Minibinder variants against TsaE

The target was the tRNA threonylcarbamoyladenosine biosynthesis protein TsaE from Roseibacillus ishigakijimensis.

Target sequence: MEFQIFCPTAEKLVREAELFAQKLAPGSVVALVGGLGMGKTHWTKGVLSGLGSPEVVTSPTFSLLQEYSGGSLPVFHFDLYRLQHEAEVLNLGWDDYLEAGGVVVAEWADLFPDLFPPETIWLEIREKDGGREVRTRMQP

Starting binder: MPRIEVLFEIYRRAGSDEVEVRQYKRDERGELRLVMEYEVTREMAEKVAAFFRRYYGERFEVRIIDQ

All structures and binding outcomes here were computed predictions, and none was measured in an assay.

The first variant changed binder Val35 to Leu, on strand 3, where the valine grazed target Ser72. Due to this mutation, the predicted interaction was severely undermined. The complex could not be modelled with confidence, and so faint an original contact did not explain the loss. The starting binder remained the working design.

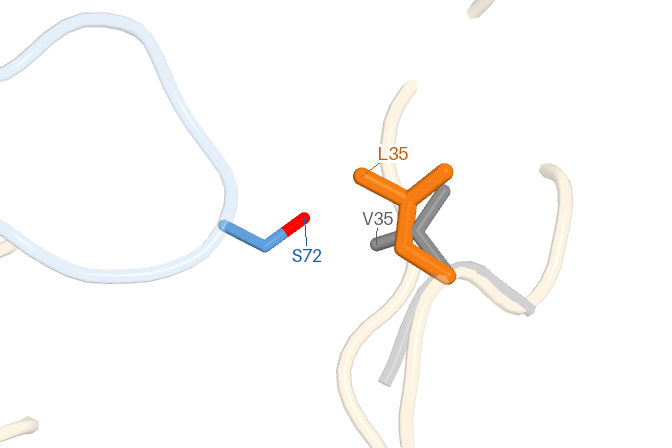
Val35 to Leu overlaid on the earlier pose near target Ser72, with the old side chain gray, the new one orange and the target blue. Each close-up shows one of several predicted models, with close polar atoms joined by dashes; only those that persist from model to model count as bonds in the text.

Val48 to Trp and Phe51 to Tyr were combined on binder helix 1. Val48 lay against target Pro26 and Gly101, and Phe51 against target Ser69, Pro74 and Phe76. With both included, the binder was predicted to fall far short of the working design. No reliable pose emerged. The bulky indole may have crowded the site, or the added hydroxyl may have suited it poorly.

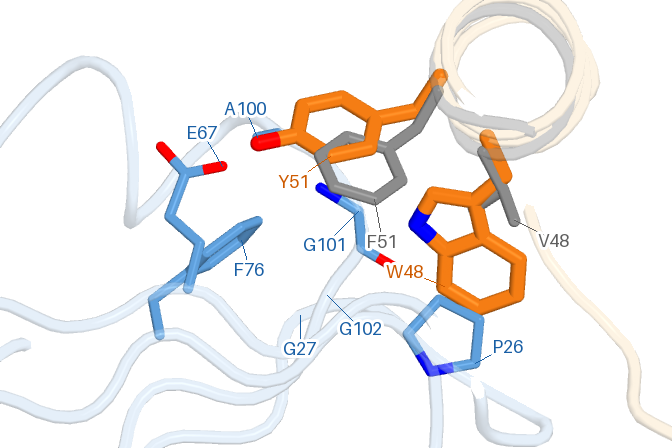
Val48 to Trp and Phe51 to Tyr overlaid on the earlier pose near target Pro26, Phe76 and Gly101.

Binder Val48, beside target Pro26 and Gly101, was next changed to Leu alone. Binding was evaluated, and the prediction improved greatly. Leucine kept those contacts and reached target Pro74, probably filling the nonpolar patch more fully. Binder Lys25 and Tyr56 also gained hydrogen bonds to the backbone of target Gly52 and Gly70, respectively. This became the working design.

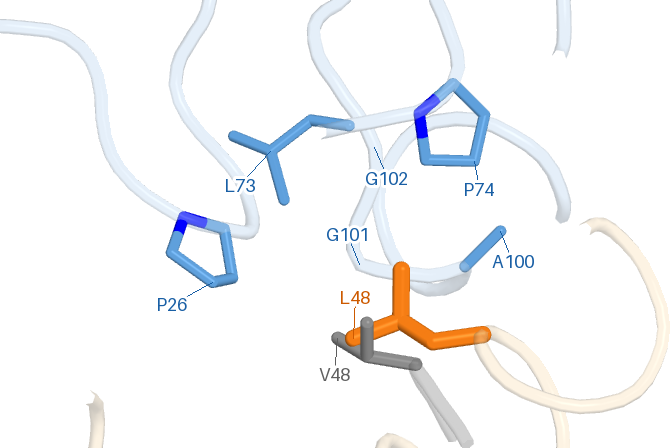
Val48 to Leu with target Pro26, Pro74 and Gly101.

Binder Leu48 to His was paired with Phe51 to Leu. Leu48 touched target Pro26, Pro74 and Gly101, while Phe51 now touched target Pro74, Phe76 and Ala100. The modelled result was a regression from the working design. The binder docked differently, with His48 hydrogen bonding to the backbone of target Tyr81 and resting on that residue and Leu111, and Leu51 meeting target Asp110 and Leu111. Together the mutations probably weakened the hydrophobic fit at the original site.

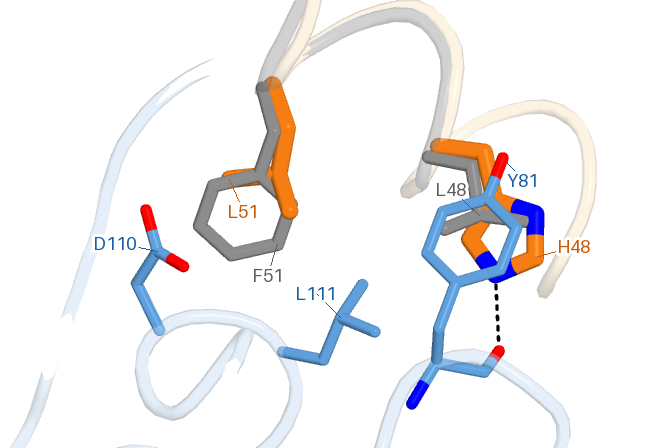
Leu48 to His and Phe51 to Leu near target Tyr81, Asp110 and Leu111, with the old binder overlaid on the new pose.

Another helix variant changed binder Leu48 to Ile and Phe52 to His. Leu48 covered target Pro26, Pro74 and Gly101, and Phe52 leaned on Pro74. Due to the pair, the computed interaction was reinforced. Ile48 retained target Pro26 and Gly101, while His52 hydrogen bonded to the backbone of target Gly71 and Ser72. Binder Tyr38, Tyr55 and Tyr56 gained packing on target Leu73, Pro54 and Gly70, respectively. A polar ring may have suited the exposed loop backbone, though neither mutation was tested alone. Both entered the working design.

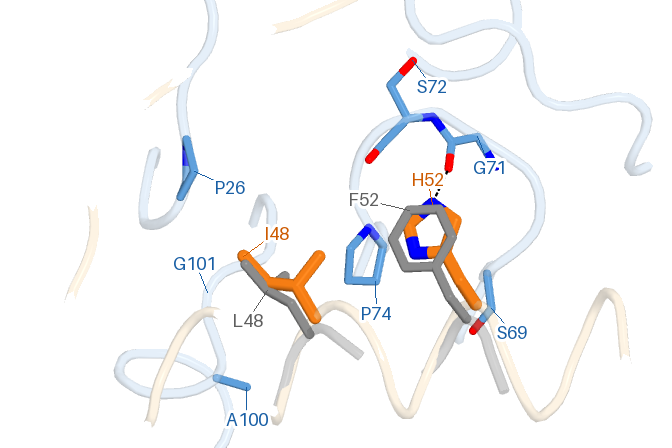
Leu48 to Ile and Phe52 to His with target Pro26, Gly71, Ser72 and Pro74.

Binder Tyr38 to Lys came with Lys47 to Arg. Tyr38, on strand 3, rested on target Pro26 and Leu73, and helical Lys47 on target Ala100. Carrying both, the binder was expected to underperform the working design badly. Its placement was uncertain. Replacing a ring with a charge beside nonpolar residues was a plausible cause, although the arginine could also have contributed.

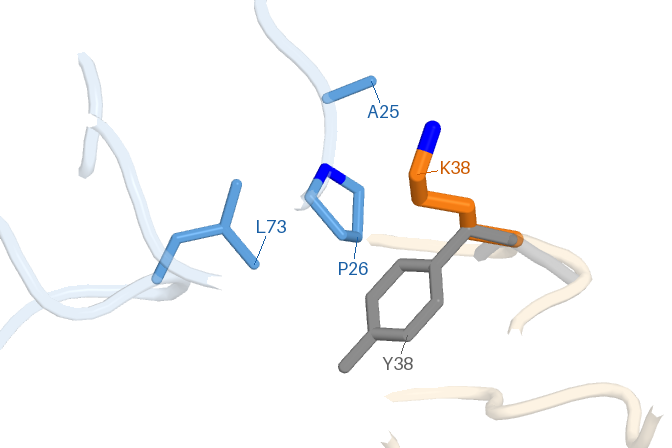
Tyr38 to Lys overlaid on the earlier pose near target Pro26 and Leu73.

Val35 to Leu was then joined by Met36 to Lys. Binder Val35 brushed target Ser72, and Met36 lay across target Ser72 and Leu73. On evaluation, the pair hurt predicted binding heavily. Leu35 packed on Ser72, while Lys36 kept the methionine's contacts and added a hydrogen bond to the backbone of target Leu24. These contacts did not explain the decline.

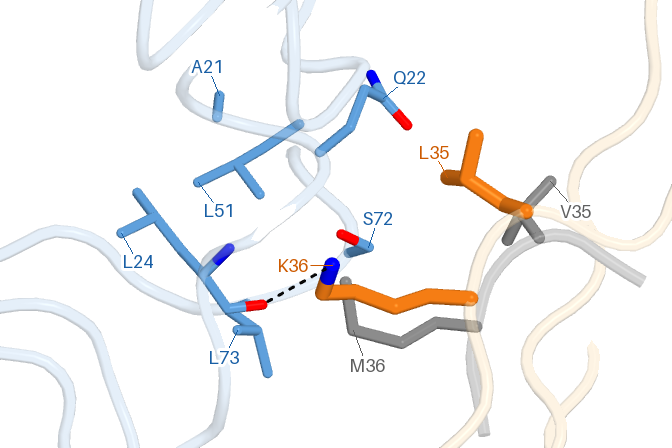
Val35 to Leu and Met36 to Lys with target Leu24, Ser72 and Leu73.

Binder Met36, against target Ser72 and Leu73, was also changed to Lys by itself. The prediction was a steep regression from the working design. Lysine again kept that packing and bonded to the backbone of target Leu24. In these surroundings, the bond may not have repaid the cost of partly burying a charge.

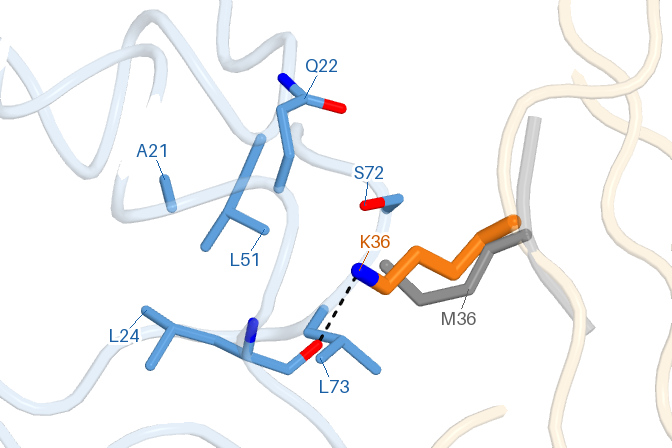
Met36 to Lys with target Leu24, Ser72 and Leu73.

Met36 to Lys was next combined with Val62 to Leu. Binder Met36 touched target Ser72 and Leu73, whereas Val62, on strand 4, had no lasting target contact. Due to these mutations, the modelled interaction was greatly weakened. Lys36 kept the packing without the hydrogen bond, and Leu62 stayed out of the interface, apparently doing nothing to offset the lysine.

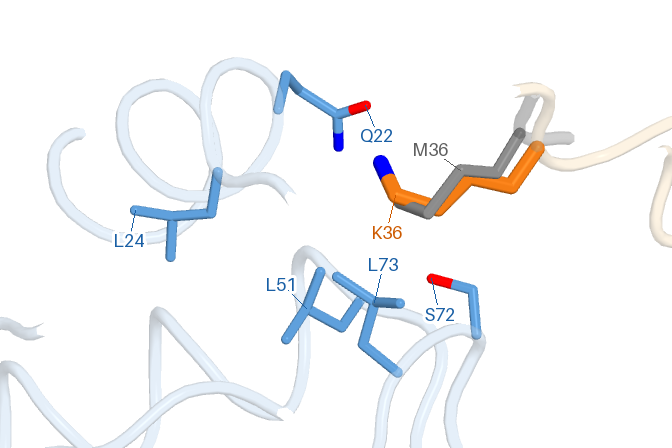
Met36 to Lys with target Gln22, Leu24, Ser72 and Leu73.

Binder Val35, still only skimming target Ser72, was changed to Leu alone in the working design carrying Ile48 and His52. With leucine included, predicted binding lagged far behind that design. No dependable pose was found, and the contacts offered no reason.

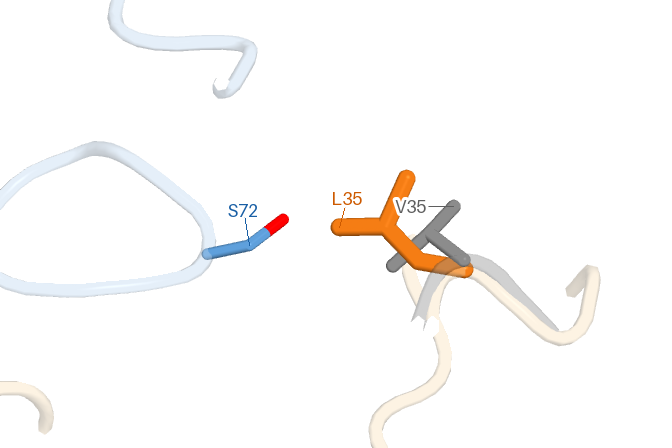
Val35 to Leu overlaid on the earlier pose beside target Ser72.

Binder Lys47, which rested on target Ala100, was changed to Met. Evaluation showed a large drop in predicted binding. The binder could not be placed confidently. The positive charge may have mattered near target Glu99, whose backbone the lysine had bonded to in the starting design.

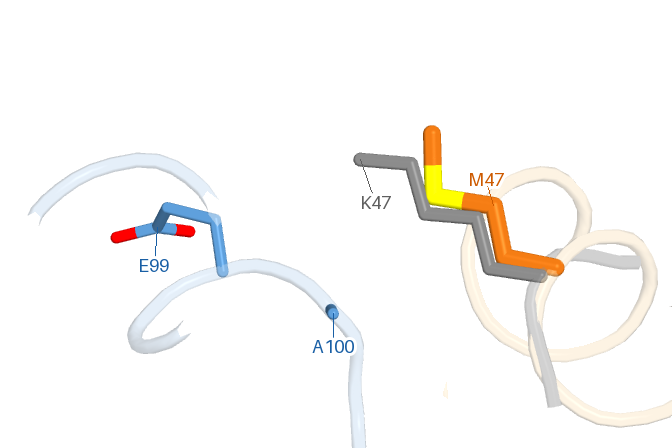
Lys47 to Met overlaid on the earlier pose near target Glu99 and Ala100.

Gln23 to Leu was paired with Met36 to Lys. Binder Gln23, on strand 2, hydrogen bonded to the backbone of target Ser72, and Met36 contacted target Ser72 and Leu73. The computed result was an improvement on the working design. Leu23 packed on Ser72, and Lys36 again bonded to the backbone of target Leu24 while keeping its packing. Binder His52 moved its hydrogen bonding from target Gly71 and Ser72 to the Ser69 backbone. Binder Lys25 gained a bond to the backbone of target Gly70, Ile48 reached target Pro74, and Lys47 left target Ala100. Since Lys36 alone had fared poorly, Leu23 made the difference, perhaps by letting the target loop settle differently. Both were carried forward.

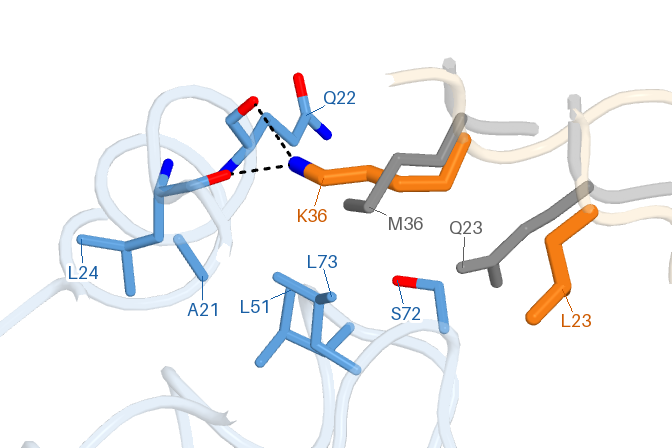
Gln23 to Leu and Met36 to Lys with target Leu24, Ser72 and Leu73.

Binder Lys25 to Thr came with Ile48 to His. Lys25 bonded to the backbone of target Gly52 and Gly70, and Ile48 covered target Pro26, Pro74 and Gly101. Due to the pair, the predicted interaction was badly undermined. There was no trustworthy pose. Threonine was probably too short for those bonds, and histidine may have been too polar for the proline patch.

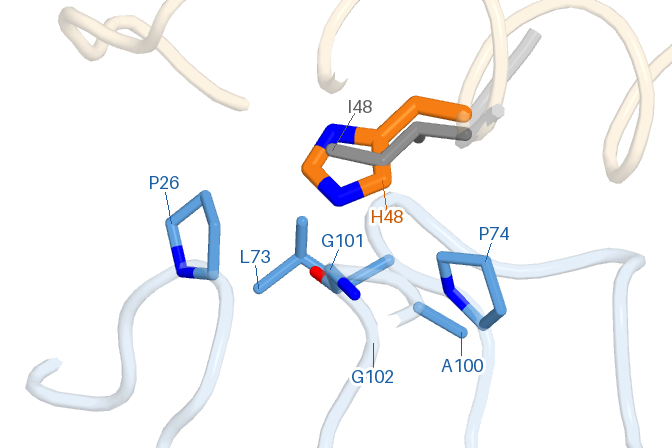
Ile48 to His overlaid on the earlier pose near target Pro26, Pro74 and Gly101.

Binder Ile48 to Leu was combined with Tyr55 to Arg. Ile48 sat on target Pro26, Pro74 and Gly101, while Tyr55 spanned target Pro54, Glu55, Ser69 and Gly70. With both present, the binder was expected to trail the working design by a wide margin. Docking was unresolved. Leucine had served well earlier, so losing the broad tyrosine ring seemed the likelier cause.

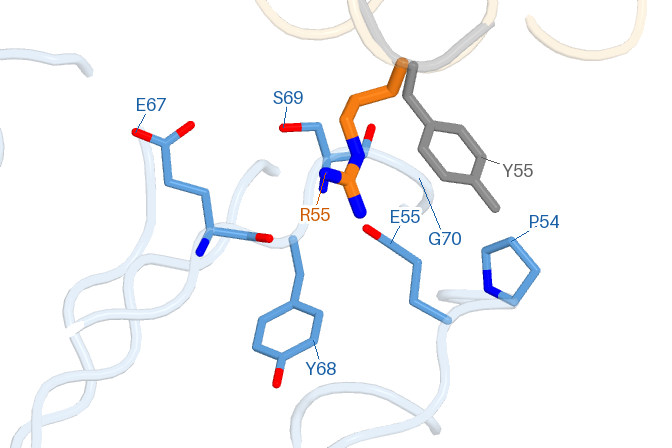
Tyr55 to Arg overlaid on the earlier pose near target Pro54, Glu55, Ser69 and Gly70.

Binder Val35 to Ile accompanied His52 to Phe. Val35 grazed target Ser72, and His52 bonded to the backbone of target Ser69 while touching Leu73 and Pro74. When evaluated, the pair sharply reduced predicted binding. No confident model resulted. Phenylalanine could not supply histidine's hydrogen bond, though the isoleucine may have shared the blame.

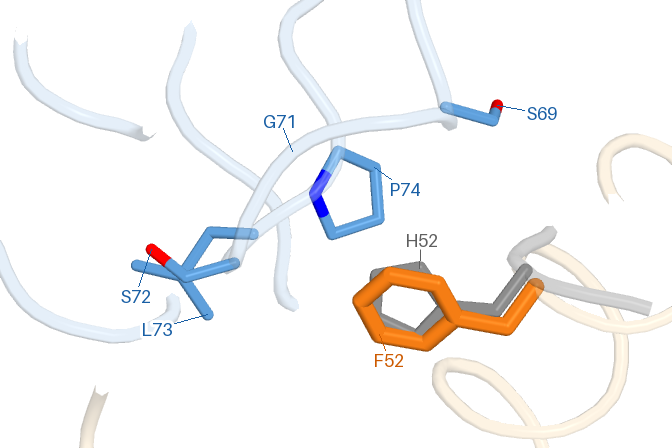
His52 to Phe overlaid on the earlier pose near target Ser69, Leu73 and Pro74.

Binder Met44 to Glu was made with Tyr55 to Ser. Met44, on the helix, touched target Gly101, and Tyr55 lay over target Pro54, Glu55, Ser69 and Gly70. The prediction was a major regression from the working design. The pose was uncertain. Serine offered little packing surface and glutamate put a charge at a nonpolar contact, so either could have been responsible.

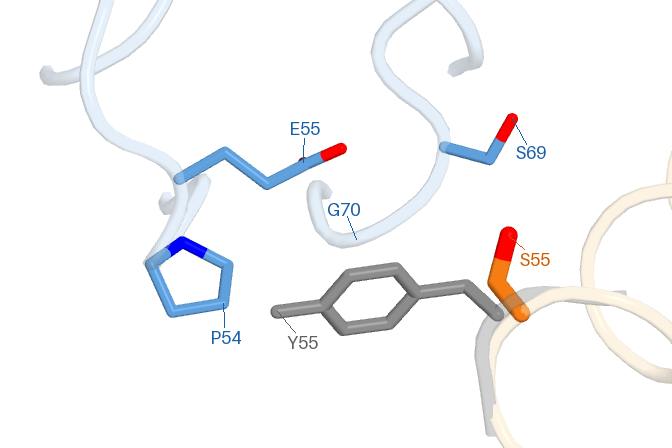
Tyr55 to Ser overlaid on the earlier pose near target Pro54, Glu55, Ser69 and Gly70.

Binder Val35, in faint contact with target Ser72, was changed to Leu with Leu23 and Lys36 now present. The predicted interaction was essentially undisturbed. Leu35 packed on Ser72, but binder Lys25 lost its bonds to target Gly52 and Gly70, and the effects may have cancelled. Tolerance of this leucine apparently depended on its surroundings. It was not kept.

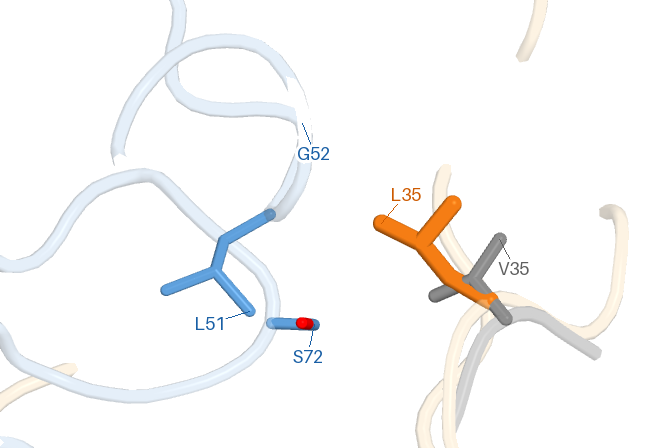
Val35 to Leu with target Leu51, Gly52 and Ser72.

Binder Arg3, a loop residue with no persistent target contact, was changed to Glu. With it included, the binder was predicted to track the working design closely. Glu3 also stayed clear of the target, which probably explained why reversing the charge mattered little. Arginine was retained.

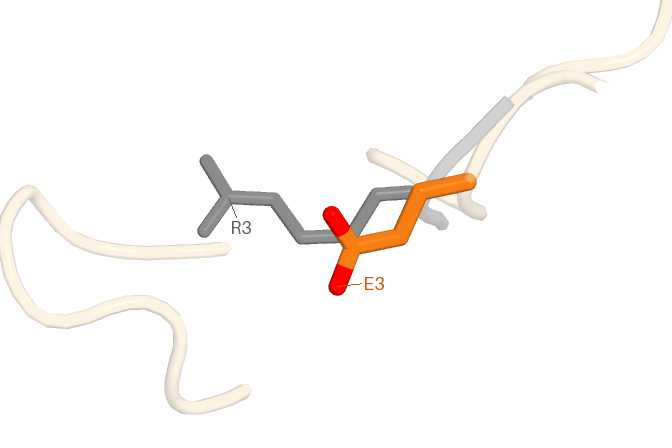
Arg3 to Glu, with no target residue near enough to draw.

Binder Leu23 to Phe was combined with Phe51 to Leu. Leu23 rested on target Ser72, and Phe51 on target Pro74, Phe76 and Ala100. Evaluation put predicted binding far below that of the working design. No convincing pose remained. A ring at 23 may have crowded the loop, or leucine at 51 may have underfilled its patch.

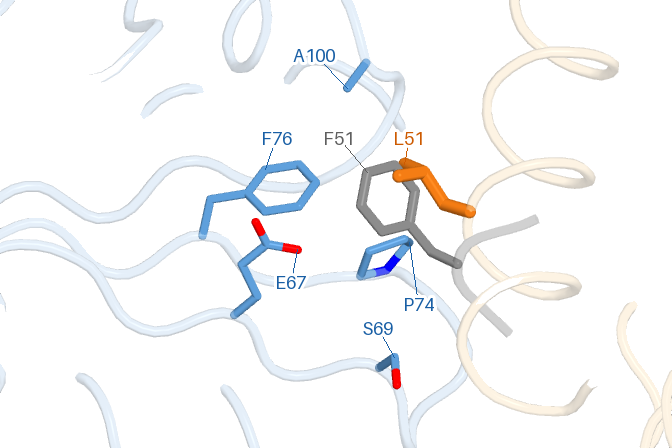
Phe51 to Leu overlaid on the earlier pose near target Pro74, Phe76 and Ala100.

The best design overall carried Gln23 to Leu, Met36 to Lys, Val48 to Ile and Phe52 to His. It had a confidently modelled interface and was predicted to bind far better than the starting binder.

Final binder: MPRIEVLFEIYRRAGSDEVEVRLYKRDERGELRLVKEYEVTREMAEKIAAFHRRYYGERFEVRIIDQ

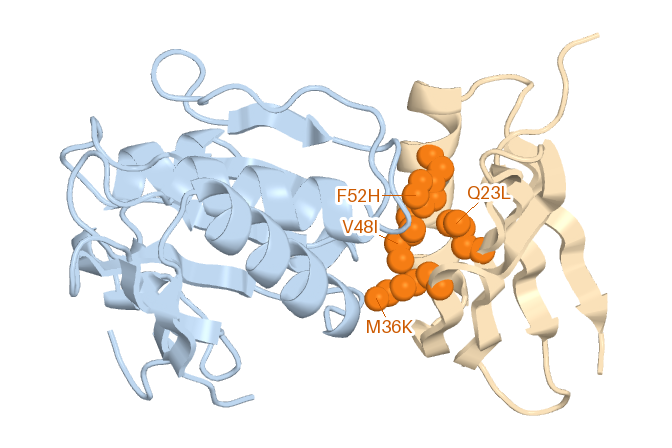
The final complex, with the target pale blue, the binder pale orange and the side chains that differ from the start as orange spheres.

The predictions favored nonpolar cover over target Pro26, Pro74, Phe76 and Gly101. On the binder, that meant Ile or Leu at 48 and Phe at 51, flanked by Tyr38, Val40 and Met44. Around the target loop from Ser69 to Ser72, they favored backbone hydrogen bonds from binder Lys25, His52 and Tyr56, with the Tyr55 ring lying across the loop and target Pro54. Binder Lys36, reaching the backbone of target Leu24, was favored only alongside Leu23.

The predictions argued against Met at binder position 47, and Leu at 35 was neutral at best. They also disfavored variants with Trp or His at 48, a shortened side chain at 25, a charge at 44, or replacements for the rings at 38, 51 and 55, although that evidence came only from paired mutations.